Tuning a minibinder against a bacterial DUF222 protein

The target was a bacterial DUF222 domain-containing protein, possibly just one domain of it. Its binding site was a mostly helical surface with hydrophobic side chains set among polar and charged ones. All structures and binding effects described here came from a predictive model, and none was measured in a lab.

The target sequence: MPPPTDVFAADVADAVSDRLLGLYAEAAEVIGQRNALDGRLVDIVAEIDGGAGPSLWGDTGCRSLPELVAWRFGMSPRNAQVMVAIARRVEVFPRLADSLREGQLSVDQFGVIAERAADGSDDHYAELAKTATVTQLRTAVKQEPRPDPE

The starting minibinder, 79 residues long: MSEKISFSELIRLAVKLVKRHEKGELNEEDEEKVSEALDYLRKKAKDPSSDAYDLYTLMINFFKKYYPDYPLFKKFFKR

Backbone model:
């Protein structure tokens, strides 16, 4: 009888590959849902900051919107800063905002753009983000002059 | 006299070329500017840790996605 090792090795390799591919598909769906929920959080933060009306956070006792977000949403100070930066610029970046809400873009990608990219660059970065890593996006936006602080 | 465009201008031209190509329109001047900027970046992109390497690979991946068979840029897709 031929040794069964070759058949078992092939079957084990196929099973591990199939299991890994299944985990990739599940992770992709989970990450897409996480990104979409972050988009909803961005929209909530934008409304708190006065998106459609007056600012709602001024009487909260917090000294800044990032402080409020870190406290109320359980985020690190850095993650709260990124969320606020995105929220303050969603109207400037409508394509990127739609990509986040649809699960196609992450807060890490959008945050790099929102913190530094010039107004009017939505079309540029919406296209680049489809193929760029967070590191590549960070390097790309670094080539731009900083927007003036308020 | 074609090499000193900013990276922001390179992005703008690249997006413009994608939109025009989808319509079947050619813009040889913009194509030459992009090709020369990519050549400049390629020469500067020797060090994988450099900004030029990130910018070059970003642009090549962009064009590879949208124009895998476009002759003018295909020379850049080699490794």
């Amino acid at each position: 009888m031929p040794p069964p090792t070759d058949v078992f090795a092939a079957d084990v390799a196929d099973a591990v590959s199939d299991r890994l591919l299944g985990l990739y598909a599940e992770a992709a769906e989970v990450i897409g849902q996480r990104n979409a929920l972050d988009g909803r959080l961005v929209d909530i933060v934008a409304e708190i900051d006065g998106g459609a009306g007056p600012s709602l956070w001024g009487d909260t006792g917090c000294r800044s919107l990032p402080e409020l977000v870190a406290w109320r949403f359980g985020m690190s100070p850095r993650n709260a800063q990124v969320m606020v930066a995105i929220a303050r610029r969603v109207e400037v970046f409508p394509r990127l905002a739609d990509s986040l809400r649809e699960g196609q873009l992450s807060v890490d990608q959008f945050g790099v753009i929102a913190e530094r990219a010039a107004d009017g660059s939505d079309d540029h970065y919406a296209e680049l983000a489809k193929t760029a890593t967070v590191t590549q996006l960070r390097t790309a936006v670094k080539q731009e002059p900083r927007p003036d602080p308020e | 006299m074609s090499e000193k465009i900013s990276f922001s201008e390179l992005i703008r031209l690249a997006v413009k070329l994608v939109k025009r190509h989808e319509k079947g329109e050619l813009n040889e001047e913009d194509e030459e500017k992009v090709s020369e900027a990519l050549d400049y970046l390629r020469k500067k992109a020797k060090d994988p840790s450099s900004d030029a390497y990130d910018l070059y690979t970003l642009m090549i991946n962009f064009f590879k996605k949208y124009y895998p068979d476009y002759p003018l840029f295909k020379k850049f897709f080699k490794r």

The binder met the target with its first and third helices. Each mutant was built on the current lead, the best design so far, and compared with it.

The first mutant changed I to M at position 11, in helix 1, where isoleucine rested against target H124 and L128. Predicted binding was far stronger, and this became the current lead. Methionine kept both contacts and reached target Y125, while binder M59 settled against L128. A longer, unbranched side chain probably fitted this patch more fully.

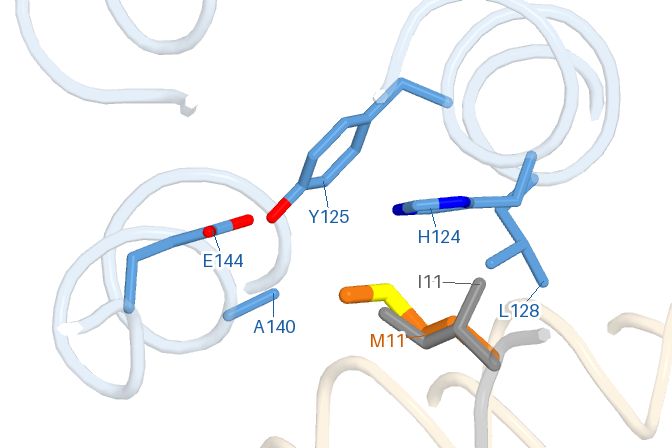
I to M at position 11 near target H124, Y125 and L128, with the old side chain gray, the new one orange and target residues blue. Throughout, dashed lines are the polar contacts of just the one model drawn; the description keeps to bonds found in a majority of the models.

Next came two substitutions in helix 3, L to T at position 58 and F to K at position 62. L58 had touched target L128, A132 and Q136, and F62 had touched E127 and L128. The pair ranked far lower, and the binder could not be placed reliably. Losing hydrophobic cover over L128 was a likely cause, though the two effects could not be separated.

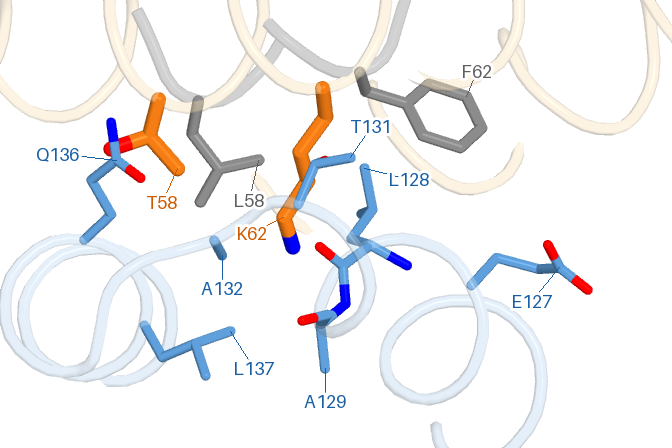
L to T at position 58 and F to K at position 62, overlaid on the earlier pose near target E127, L128 and Q136.

Back in helix 1, K to R at position 19 replaced a lysine that formed a salt bridge with target D123 and sat near the like-charged R95. The calculation favored it, and it was carried forward. Arginine was still close to R95, but bridged to both D123 and E127, probably because its broad charged group could span two carboxylates.

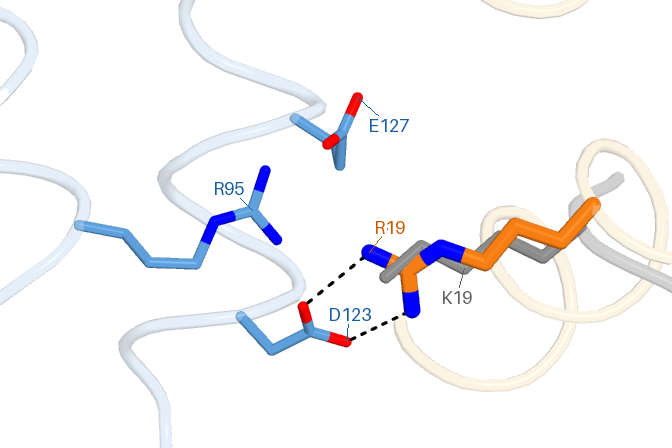
K to R at position 19, with target R95, D123 and E127.

L to V at position 58 shortened the side chain lying against target L128, A132 and Q136. The predicted effect was strongly negative. Valine missed A132, binder T57 lost its hydrogen bond to Q136, and binder M59 and F62 lost contact with L128 and E127, respectively. Binder Y66 did gain a hydrogen bond to E127. Hydrophobicity apparently was not enough without leucine's reach and shape.

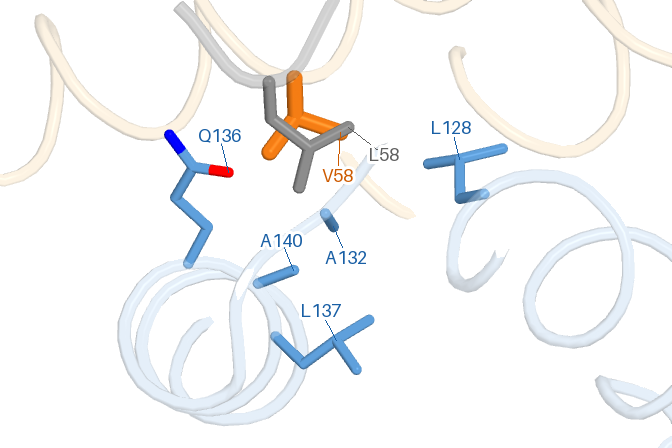
L to V at position 58, with target L128, A132 and Q136.

Another mutant combined D to T at position 51 with L to H at position 58. D51, in helix 3, had touched target T139 and paired with K142, while L58 lay against L128, A132 and Q136. This was far inferior by the score, with no dependable bound arrangement. Removing the salt bridge, putting a polar ring in leucine's place, or both could have been responsible.

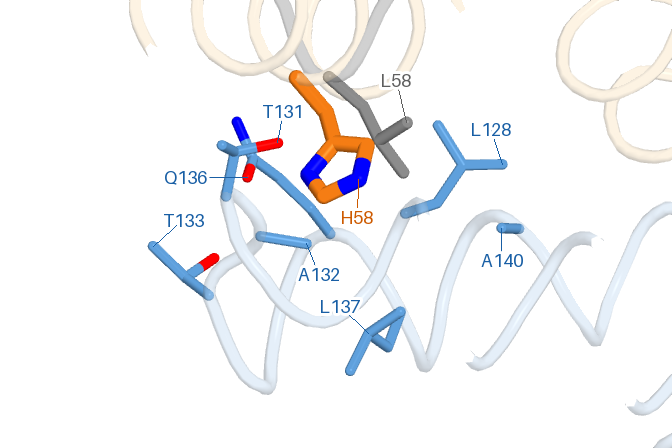
L to H at position 58, overlaid on the earlier pose near target L128, A132 and Q136.

V to L at position 15 enlarged a helix 1 residue that touched target H124 and E127. Predicted binding was much weaker. Leucine kept both neighbors, but contacts shifted elsewhere. Binder F7, S8 and Y66 gained contacts, while M11 lost target Y125, T57 lost Q136 and M59 lost L128. The extra bulk may have nudged the binder out of its earlier fit.

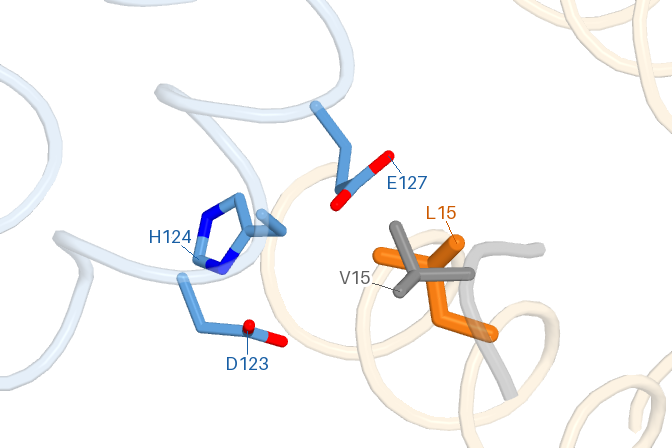
V to L at position 15, with target D123, H124 and E127.

R to Y at position 19 exchanged the arginine bridging target D123 and E127 for an aromatic residue. The mutant ranked lower. Tyrosine made no lasting contact with the target, although binder Y66 gained a hydrogen bond to E127. A neutral ring presumably could not replace a positive charge beside two acidic residues.

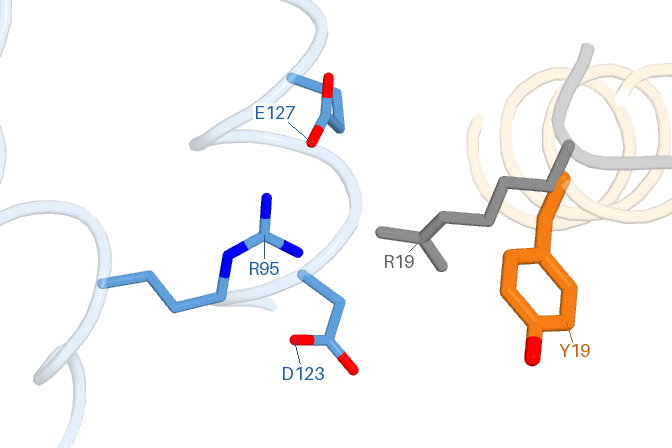
R to Y at position 19, with target R95, D123 and E127.

V to N at position 15 put a polar side chain where valine met target H124 and E127. It was disfavored by the calculation. Asparagine hydrogen-bonded to the backbone of H124 and binder Y66 engaged E127, but binder R19 lost both salt bridges. The new contacts seemed not to repay that loss.

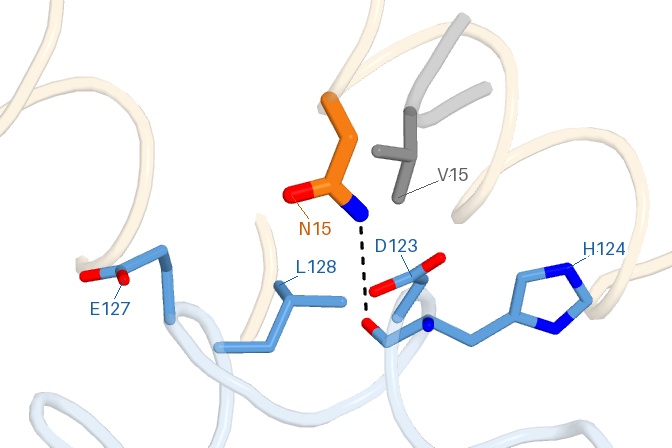
V to N at position 15, with target D123, H124, E127 and L128.

L to D at position 58 introduced a charge where leucine contacted target L128, A132 and Q136. The predicted effect was large and negative, and the model found no convincing complex. Burying a carboxylate against a largely nonpolar patch, with no positive partner, was probably too costly.

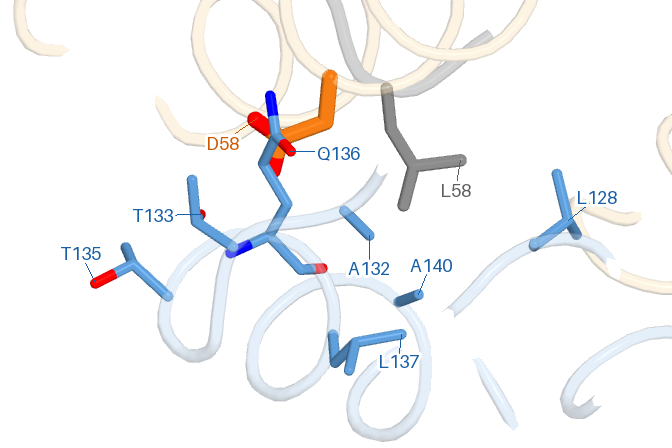
L to D at position 58, overlaid on the earlier pose near target L128, A132 and Q136.

R to H at position 19 then came with F to V at position 62. The arginine had paired with target D123 and E127, and the phenylalanine had leaned on E127 and L128. This mutant ranked far lower. Histidine managed only a hydrogen bond to D123, valine just grazed target T131, and binder M11 and M59 lost Y125 and L128, respectively. Poorer charge pairing and poorer packing may both have contributed.

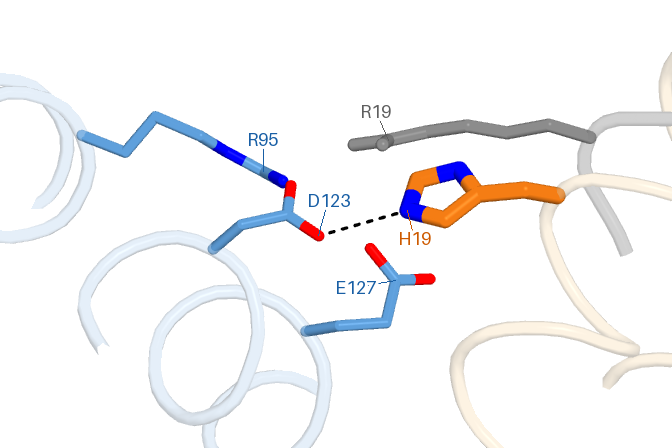
R to H at position 19, with target R95, D123 and E127.

The next pair was R to S at position 12, in helix 1, and N to Y at position 61, in helix 3. R12 had rested on target H124, while N61 had only brushed T131 and Q136. Predicted binding was about the same, and the current lead stayed. Serine hydrogen-bonded to H124, tyrosine reached the target's V7, F8 and Q136, and binder K65 formed a salt bridge with target D6. Either the added contacts were worth little or the substitutions offset each other.

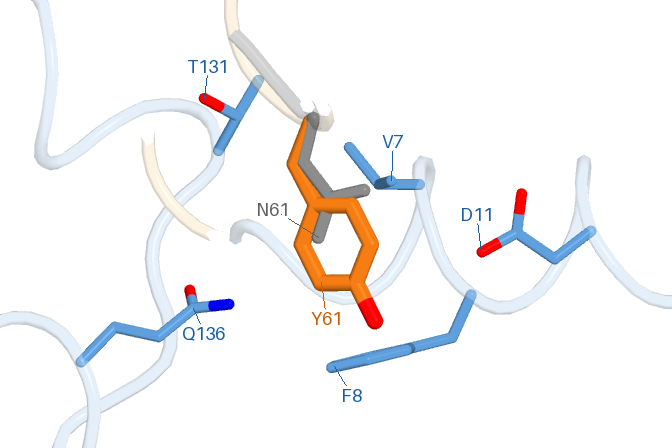
N to Y at position 61, with the old binder overlaid on the new pose near target V7, F8 and Q136.

F to S at position 62 swapped the ring lying against target E127 and L128 for a small polar group. The calculation strongly disfavored it and gave no trustworthy placement of the binder. Because this substitution came alone, it suggested more directly than the earlier pairs that position 62 needed a large hydrophobic side chain.

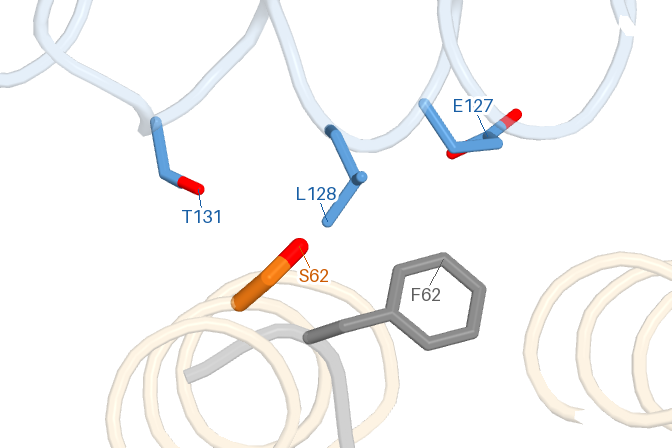
F to S at position 62, with target E127, L128 and T131.

H to N at position 21 was tried together with M to I at position 59. H21, in helix 1, had no stable target contact, and M59, in helix 3, touched target L128. The mutant was superior by the score and became the current lead. N21 also made no stable contact, and I59 only skimmed L128. Binder Y66 gained target K130, while binder L58 lost A132. These contacts did not explain the gain, and neither substitution could be credited alone.

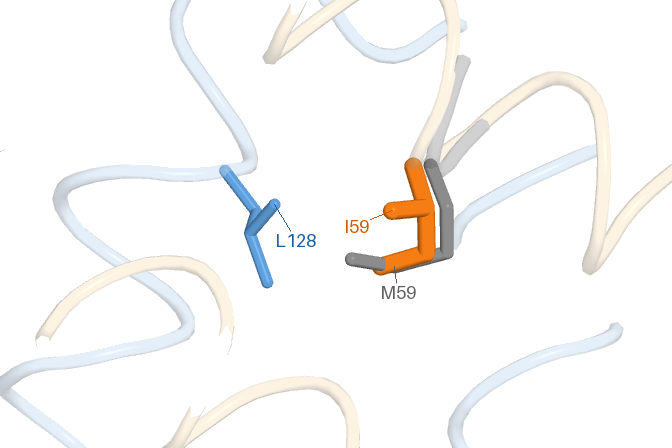
M to I at position 59, with target L128.

On that background, R to K at position 19 was combined with L to F at position 58. R19 had bridged target D123 and E127, and L58 now touched L128 and Q136. Predicted binding was far weaker, and no reliable complex emerged. Lysine had already ranked below arginine, and the ring may have crowded the interface, but their shares were unclear from this pair.

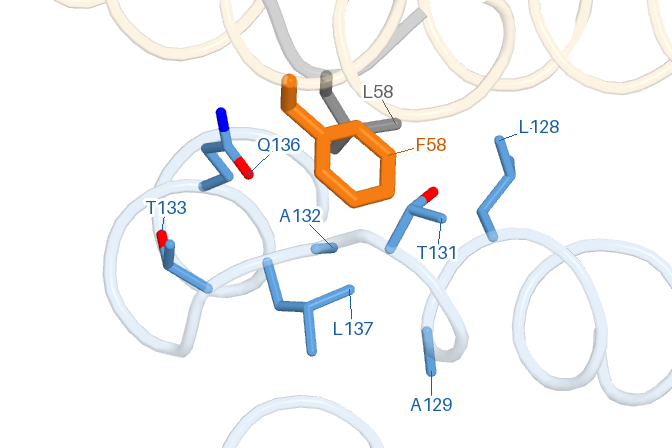
L to F at position 58, overlaid on the earlier pose near target L128, A132 and Q136.

M to I at position 11 restored the starting residue where methionine contacted target H124, Y125 and L128. The mutant ranked far lower, and the model could no longer position the binder with confidence. Methionine's reach apparently still mattered, although the contacts did not show why isoleucine had allowed a defined interface in the starting design.

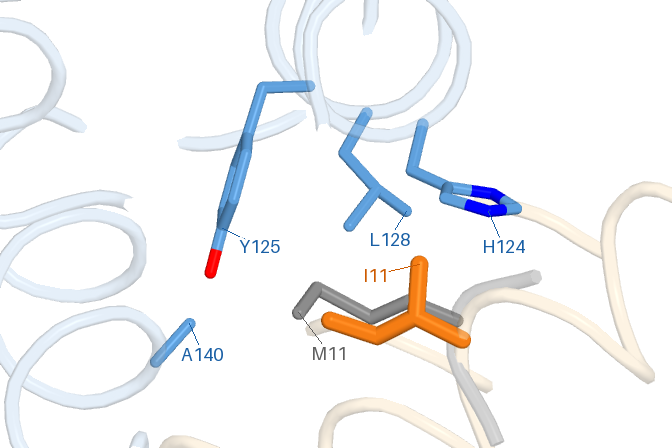
M to I at position 11, with target H124, Y125 and L128.

L to F at position 58 was also made alone, replacing the leucine against target L128 and Q136. The predicted effect was strongly negative, with no well-defined binding mode. Phenylalanine was thus enough to cause a large drop even with R19 present, probably because its rigid ring did not fit the space that suited leucine.

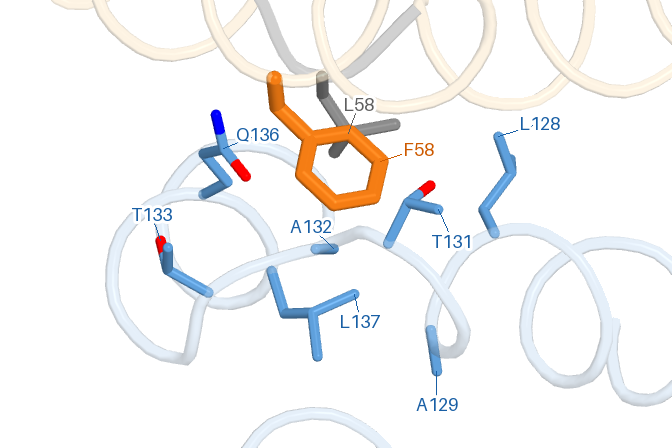
L to F at position 58 alone, overlaid on the earlier pose near target L128, A132 and Q136.

The best design overall carried I to M at position 11, K to R at position 19, H to N at position 21 and M to I at position 59. It ranked far higher than the start, and its interface was predicted with confidence.

Its sequence: MSEKISFSELMRLAVKLVRRNEKGELNEEDEEKVSEALDYLRKKAKDPSSDAYDLYTLIINFFKKYYPDYPLFKKFFKR

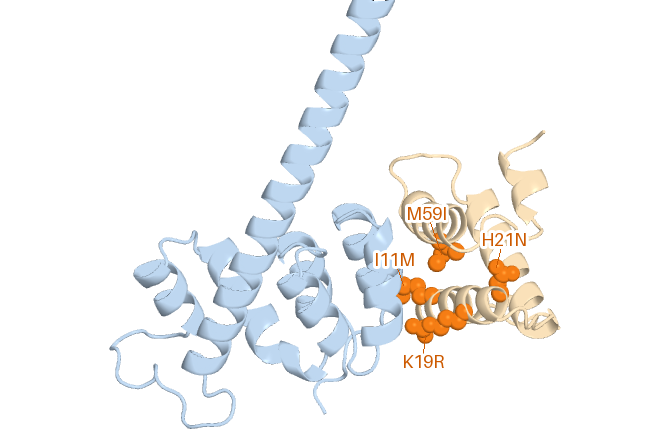
The whole final complex, with the target pale blue, the binder pale orange and side chains that differ from the start as orange spheres.

For this target, the predictions favored closely fitted hydrophobic packing around its L128. That meant a long, flexible methionine at binder position 11, leucine at 58 and a large nonpolar side chain such as phenylalanine at 62. Beside these, they favored a compact valine at 15 against target H124 and E127, and arginine at 19 to pair with D123 and E127. Binder N21 and I59 were favored as a pair. Binder F7, D51, D54, L55 and T57 covered the target's stretch from Q136 to Q143, and binder R12, K65 and Y66 touched H124, T131 and K130, respectively, though none of these was varied alone.

The predictions argued against a shorter, bulkier or polar residue at 58, a small or polar one at 62, isoleucine at 11, leucine or asparagine at 15, and loss of the positive charge at 19. They gave no reward for new contacts that came at the expense of the central packing or the R19 salt bridges.